The target was an RXLR effector family protein from Phytophthora infestans.

Target sequence: MLQAFKTVYGERALASLLYEAKGKLDPKKTAETLKSELYAEWFERRISERNFFSGAFNIQRSQATAVDKRIRGEYVNVAFQKHKLKKEATTLGIAV

Starting minibinder sequence: HKLSPSERRTRRNKRLARRLIKIFIREIKENPKEGSERFLRKLERILSSLERDIEALEEADAQ

Structure prediction before any mutation:
């Protein structure tokens, strides 16, 4: 479903849909799970704050709306926590 | 065989996208929240577009 929607409508449209759904739907269900999967894909693709609009959304920074910037902010916080967990695992000698 | 491999992939992807949209519509209707009516109308417009596209592909495949 996620990859199919992304293929038909694009990644920016998918992210916007999931962001809007988060406020309207049960947070324990479909929308939050799919958003977490999308953010994990971005993390594995090494999407960062600096390359977010070009890398994830295929737009220029000047084209980003307020919603686009909110999604970037959410992702950056998630990515920061993932880096922190990865660093902690490396310090303890656990492969990640 | 009436559809190209590319058209079959497109139909498959649109069917899966339709399933996602139907899930969201069902979740809203089961637990309506204030302000979700506008989002529901958006989802219903997306659903209608997908259903038209899928029907056209199914008709082309049956020809």
């Amino acid at each position: 479903m996620l990859q199919a929607f992304k293929t038909v409508y694009g990644e920016r449209a998918l992210a916007s849909l999931l962001y809007e759904a988060k406020g309207k739907l049960d947070p324990k269900k479909t929308a939050e799970t799919l958003k977490s999967e999308l953010y994990a894909e971005w993390f594995e693709r090494r999407i960062s704050e600096r390359n977010f609009f070009s890398g994830a959304f295929n737009i220029q920074r000047s084209q980003a709306t307020a919603v686009d910037k909110r999604i970037r902010g959410e992702y950056v916080n998630v990515a920061f926590q993932k880096h922190k967990l990865k660093k902690e695992a490396t310090t303890l000698g656990i492969a990640v | 065989h009436k559809l190209s491999p590319s058209e079959r992939r497109t139909r498959r992807n649109k069917r899966l996208a339709r399933r996602l949209i139907k899930i969201f519509i069902r979740e809203i209707k089961e637990n309506p929240k204030e302000g979700s009516e506008r989002f529901l109308r958006k989802l219903e417009r997306i659903l209608s577009s997908l259903e038209r596209d899928i029907e056209a592909l199914e008709e082309a495949d049956a020809q």

All structures and outcomes described here were predicted by a model, and none was measured in an experiment.

## Variant 1

The starting binder, as the first template, received tryptophan in place of Leu20, threonine in place of Glu27, histidine in place of Phe39 and asparagine in place of Lys42. The predicted effect was strongly negative, and the model found no reliable placement. In the template, Leu20 touched target Met1, Phe5 and Leu34, and Phe39 lay against target Leu17, Glu20, Ala21 and Lys24. Glu27 hydrogen-bonded to target Thr30, and Lys42 formed a salt bridge with target Glu20. No single mutation could be blamed.

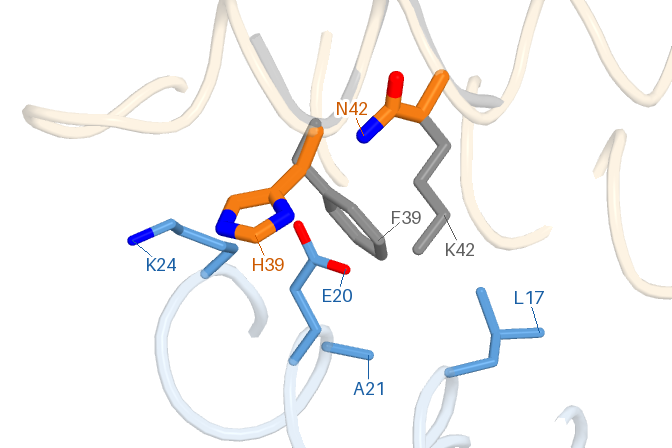
Histidine in place of Phe39 and asparagine in place of Lys42, overlaid on the template's pose near target Leu17, Glu20, Ala21 and Lys24, with old side chains gray, new ones orange and target residues blue. The close-ups each come from a single predicted structure, whose polar contacts are dashed; only those that persist from model to model count as bonds in the text.

## Variant 2

With glutamine in place of Leu20, proline in place of Phe24 and tyrosine in place of both Ile21 and Ile28, the binder was far less likely to bind, by the model. Its position became uncertain. Phe24 had nestled among target Leu17, Leu18, Ala21, Leu25, Thr30 and Ala31, while Ile21 met target Phe5 and Ile28 met target Leu25. Proline may have both vacated that hydrophobic site and distorted the first helix.

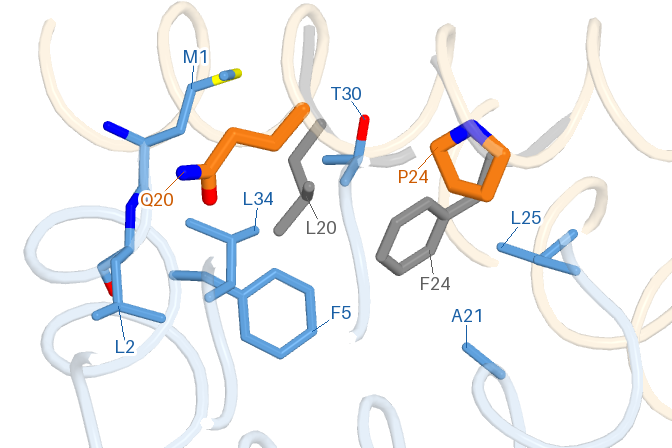
Proline in place of Phe24 and glutamine in place of Leu20, overlaid on the template's pose near target Met1, Phe5, Leu25 and Leu34.

## Variant 3

This variant combined arginine in place of Lys2, isoleucine in place of Ala17, aspartate in place of Ser36 and valine in place of Ile46. It came out far behind in the prediction, without a dependable pose. Lys2 had made no lasting contact and Ser36 only grazed target Lys24, but Ala17 rested on target Phe5 and Ile46 on target Tyr9. Crowding at binder position 17 was one possible cause.

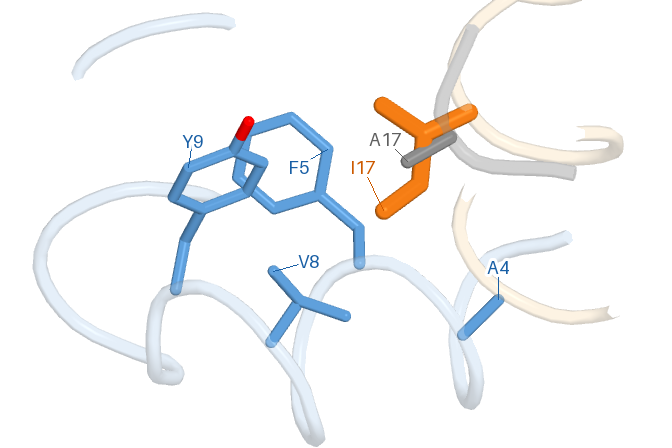
Isoleucine in place of Ala17, beside target Ala4, Phe5, Val8 and Tyr9.

## Variant 4

Histidine in place of Arg19, isoleucine in place of Glu27, serine in place of Ile28 and leucine in place of Lys42 were predicted to weaken binding greatly. No trustworthy complex emerged. The new side chains at binder positions 27 and 42 could not supply the hydrogen bond to target Thr30 or the salt bridge to target Glu20. Serine offered target Leu25 little nonpolar surface, and Arg19's contact with target Met1 was also at stake.

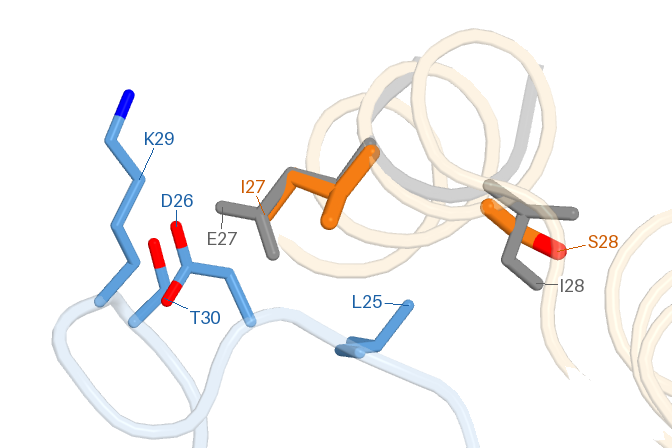
Isoleucine in place of Glu27 and serine in place of Ile28, overlaid on the template's pose near target Leu25, Lys29 and Thr30.

## Variant 5

Tyrosine in place of Phe39, on the second helix, came out ahead in the prediction. The ring kept its contacts with target Leu17, Glu20, Ala21 and Lys24, and the residue gained a hydrogen bond to the backbone of Leu17. Adding a hydroxyl while preserving the aromatic packing probably explained the gain, although binder Phe24 lost touch with target Ala21. This variant became the template.

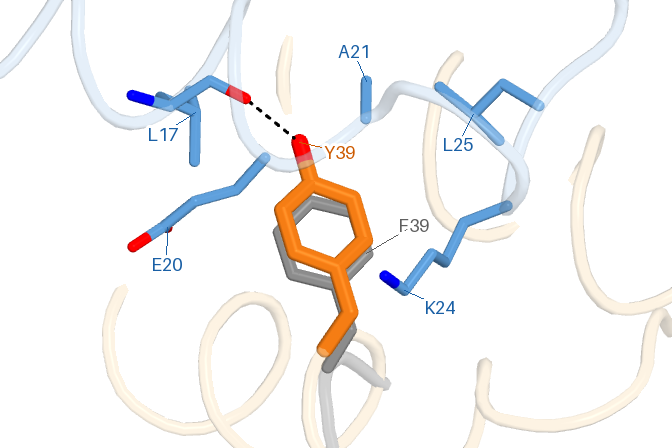
Tyrosine in place of Phe39, among target Leu17, Glu20, Ala21 and Lys24.

## Variant 6

Lysine in place of Leu50, further along the second helix, had a large negative predicted effect. Lysine still touched target Tyr9, as leucine had, and binder Ser36 lost its contact with target Lys24. These small shifts hardly explained the drop. A flexible, charged side chain may have covered the tyrosine ring less well than a compact hydrophobic one.

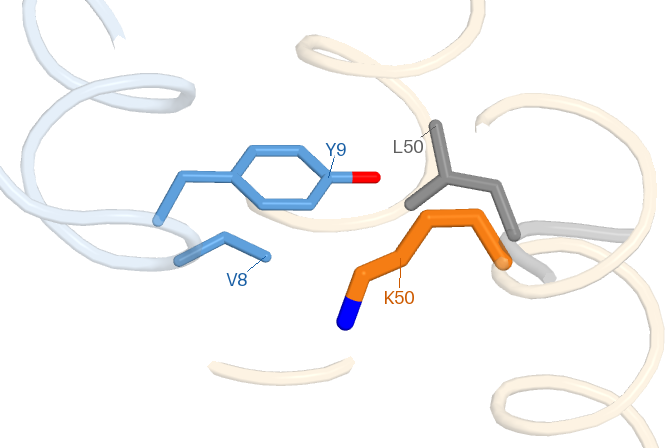
Lysine in place of Leu50, next to target Val8 and Tyr9.

## Variant 7

Glutamine in place of Leu16, methionine in place of Leu20, lysine in place of Arg38 and leucine in place of Ala60 were together predicted to strengthen binding. Leu16 had touched target Met1 and Ala4; glutamine stayed against Ala4 and hydrogen-bonded to the Met1 backbone. Met20 preserved the contacts with target Met1, Phe5 and Leu34, while binder positions 38 and 60 remained outside the interface.

Binder Phe24 traded target Leu17 for Leu34, and binder Lys42 and Leu43 now reached Leu17. The new hydrogen bond or this repacking may have helped, but no mutation was isolated. All four were carried into the new template.

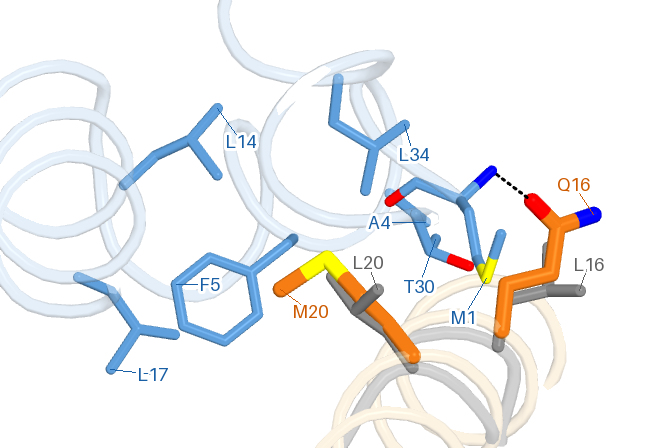
Methionine in place of Leu20 and glutamine in place of Leu16, near target Met1, Ala4, Phe5 and Leu34.

## Variant 8

The binder took isoleucine in place of Ala17, asparagine in place of Ile21, tyrosine in place of Phe24 and leucine in place of Ile28. By the model it was much less likely to bind, and its docking was unresolved. The original residues had covered target Phe5 and the site around target Leu25. Asparagine and tyrosine brought polar groups to these largely nonpolar surfaces, perhaps without hydrogen-bond partners.

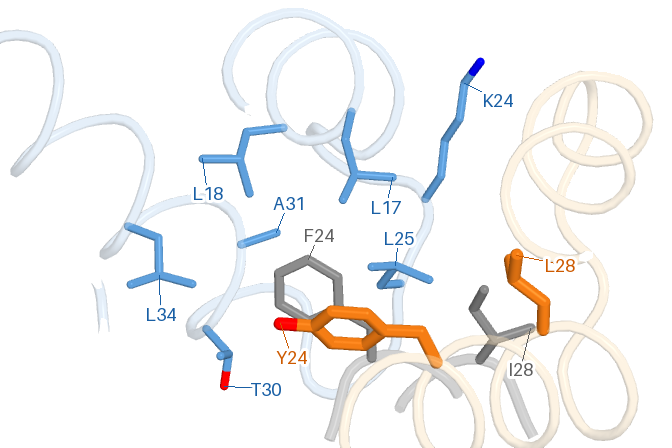
Tyrosine in place of Phe24 and leucine in place of Ile28, near target Leu18, Leu25, Ala31 and Leu34.

## Variant 9

Lysine in place of Glu30, on the binder's first helix, fell far behind the template in the prediction. The glutamate had only brushed target Lys29, and the lysine made no persistent contact. So small a contact change did not account for the result, though turning an attraction to Lys29 into a repulsion might have.

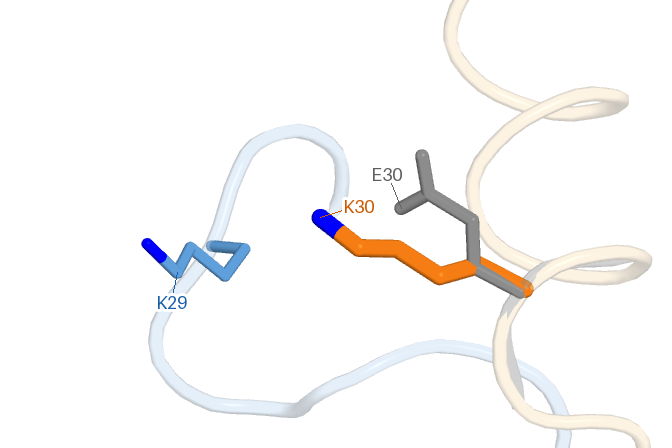
Lysine in place of Glu30, with target Lys29.

## Variant 10

For isoleucine in place of Asn13, leucine in place of Ala17, serine in place of Phe24 and asparagine in place of Lys42, the predicted effect was sharply negative. The model could not settle on a pose. Asn13 had lain against target Ala4 and Thr7, and Ala17 against target Phe5, so bulkier replacements may have fitted poorly. Serine was too small to fill Phe24's site, and asparagine lacked the charge to pair with target Glu20.

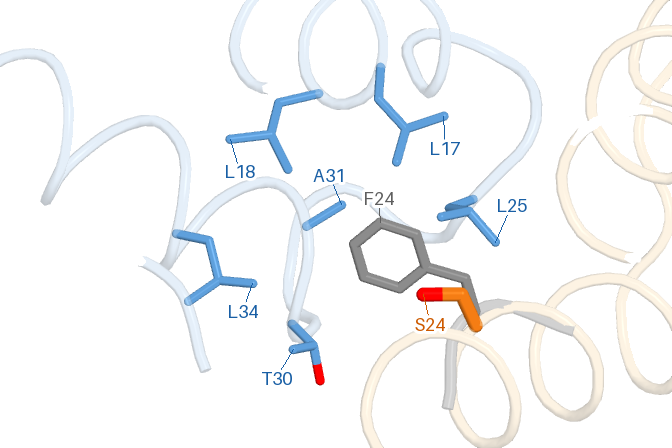
Serine in place of Phe24, overlaid on the template's pose among target Leu18, Leu25, Thr30, Ala31 and Leu34.

## Variant 11

Aspartate in place of Asn13, asparagine in place of Ile21, valine in place of Phe24 and phenylalanine in place of Leu43 left the binder far less likely to bind, by the model. No convincing arrangement was found. Asparagine and valine presumably gave less hydrophobic cover to target Phe5 and the Leu25 site, while the larger ring at binder position 43 may have crowded target Leu17.

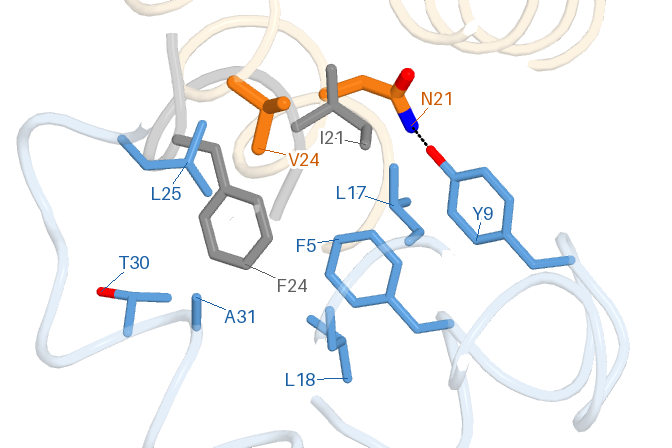
Valine in place of Phe24 and asparagine in place of Ile21, near target Phe5, Leu18 and Leu25.

## Variant 12

The mutations were lysine in place of Glu30, arginine in place of Gly35, asparagine in place of Ile46 and glutamate in place of Leu50. They were predicted to weaken binding severely, and the pose was unreliable. Both hydrophobic partners of target Tyr9 had turned polar, and a positive charge replaced a glycine that had skimmed target Lys24. The Glu30 mutation had already fared badly alone, so the others' share was unclear.

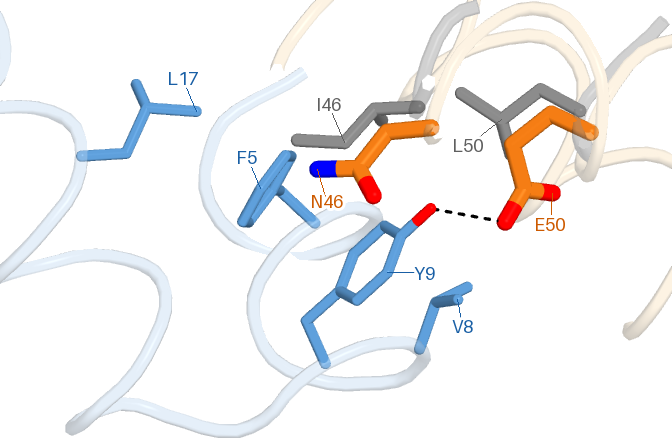
Glutamate in place of Leu50 and asparagine in place of Ile46, near target Val8 and Tyr9.

## Variant 13

On its own, isoleucine in place of Glu27 came out far behind in the prediction. The model could no longer place the binder with any certainty. Glu27 had touched target Lys29 and hydrogen-bonded to target Thr30, and isoleucine offered neither an acceptor nor a negative charge. This suggested a need for glutamate's reach and chemistry, consistent with variants 1 and 4.

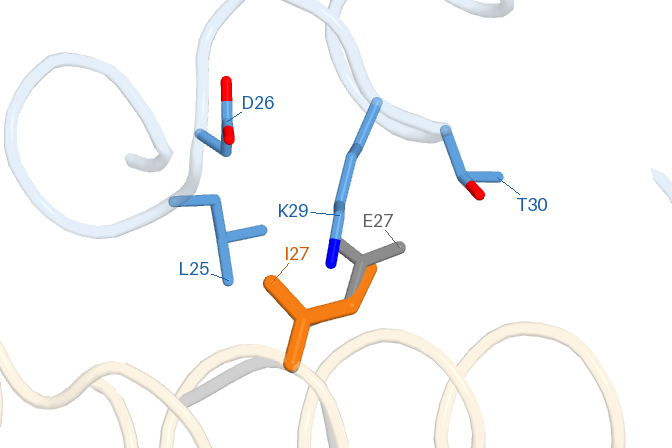
Isoleucine in place of Glu27, overlaid on the template's pose beside target Lys29 and Thr30.

## Variant 14

With histidine in place of Lys14, aspartate in place of Gln16 and methionine in place of both Ile23 and Leu43, the predicted effect was negative. The packing partners survived: His14 met target Val8, Asp16 met target Ala4, Met23 met target Met1 and Thr30, and Met43 met target Leu17. However, Gln16's hydrogen bond to the target Met1 backbone disappeared, a plausible but unproven cause.

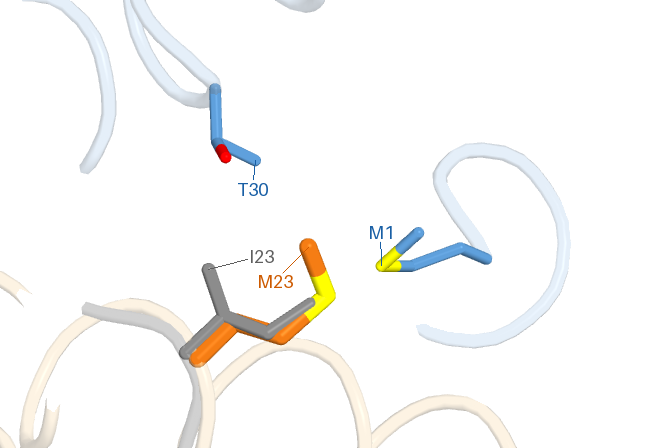
Methionine in place of Ile23, beside target Met1 and Thr30.

## Variant 15

Asparagine in place of Arg19, valine in place of Ile21, arginine in place of Glu27 and phenylalanine in place of Tyr39 made binding much less likely, by the model. The binder's placement was doubtful. Arg19 had by now only a marginal contact with target Met1. More probable costs were the positive charge near target Lys29, the shorter side chain at target Phe5 and the missing hydroxyl near the target Leu17 backbone.

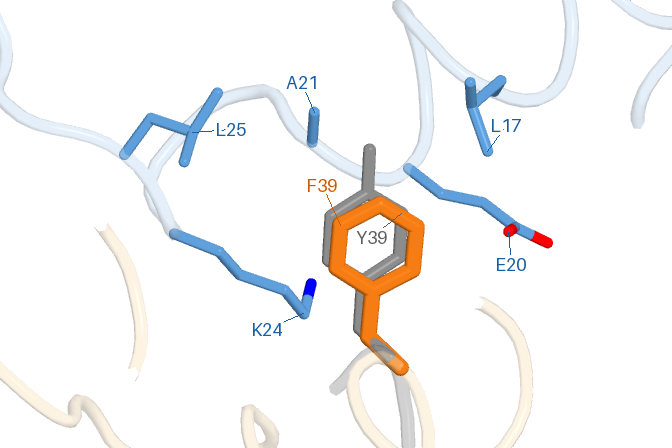
Phenylalanine in place of Tyr39, among target Leu17, Glu20, Ala21 and Lys24.

## Variant 16

Methionine in place of Phe24, valine in place of Ile28, phenylalanine in place of Tyr39 and aspartate in place of Glu51 trailed the template by a wide margin in the prediction. No pose was well supported. Glu51 had lain outside the interface. The other mutations were hydrophobic but removed a ring and a methyl group near target Leu25, and the hydroxyl near target Leu17, suggesting that hydrophobicity alone was insufficient.

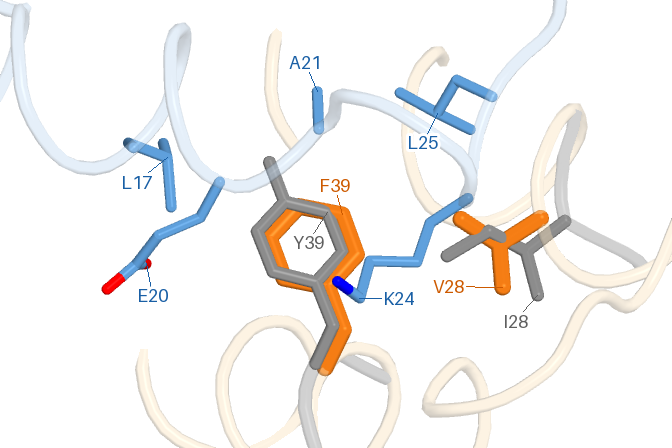
Phenylalanine in place of Tyr39 and valine in place of Ile28, overlaid on the template's pose near target Leu17, Lys24 and Leu25.

## Variant 17

Arginine in place of Gln16, tyrosine in place of Arg19, asparagine in place of Ile28 and serine in place of Lys42 were predicted to weaken binding substantially. Arg16 kept target Ala4 but lost the hydrogen bond to target Met1. Ser42 gave up both the salt bridge with target Glu20 and the contact with target Leu17, which binder Leu43 also lost.

Tyr19 settled against target Met1 and Asn28 still touched target Leu25. Binder Phe24 regained target Leu17, and binder Ser36 hydrogen-bonded to the target Lys24 backbone, but these gains apparently did not compensate.

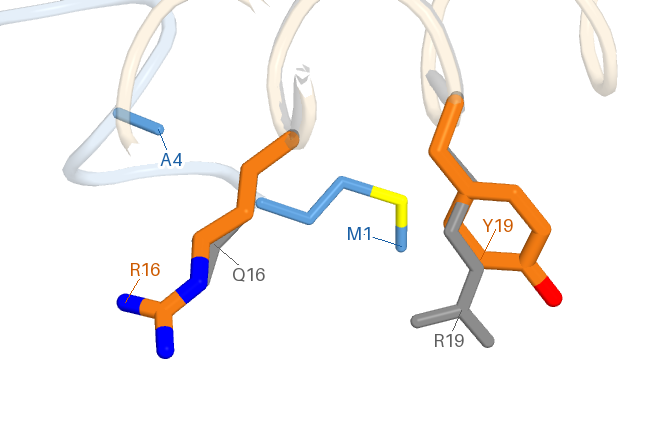
Arginine in place of Gln16 and tyrosine in place of Arg19, near target Met1 and Ala4.

## What the predictions favored

The best design was variant 7, which included the tyrosine from variant 5. It came out far ahead of the starting binder in the prediction, with a confidently modelled interface.

Final sequence: HKLSPSERRTRRNKRQARRMIKIFIREIKENPKEGSEKYLRKLERILSSLERDIEALEELDAQ

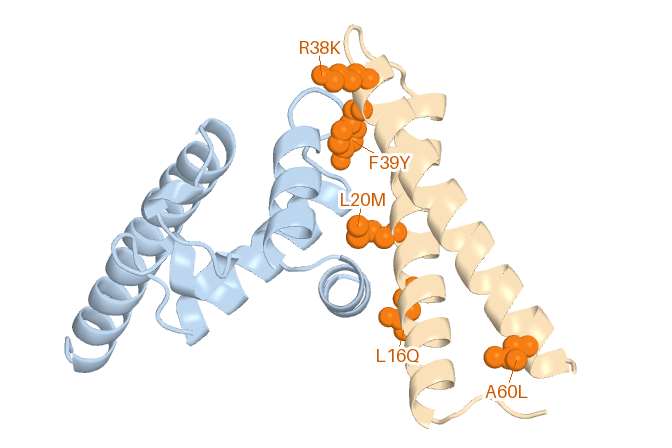
The whole final complex, with the target pale blue, the binder pale orange and side chains that differ from the start shown as orange spheres.

The predictions favored a hydrophobic center. Binder Phe24 sat among target Leu18, Leu25, Thr30, Ala31 and Leu34, with Ile28 on Leu25. Binder Ala17, Met20 and Ile21 covered target Phe5, and binder Ile46 and Leu50 covered target Tyr9. Every variant that replaced Phe24, enlarged Ala17 or altered Ile21 fell far behind, though always with other mutations present.

Around that center, the model preferred specific polar partners. Single mutations supported tyrosine at binder position 39, bonded to the target Leu17 backbone, and glutamate at positions 27 and 30, near target Lys29. Glutamine at position 16 for the target Met1 backbone and lysine at position 42 for target Glu20 were supported only by combined mutations. The clearest things to avoid, by the predictions, were a lysine against target Tyr9, a positive charge facing target Lys29, and a nonpolar replacement for the glutamate that hydrogen-bonded to target Thr30.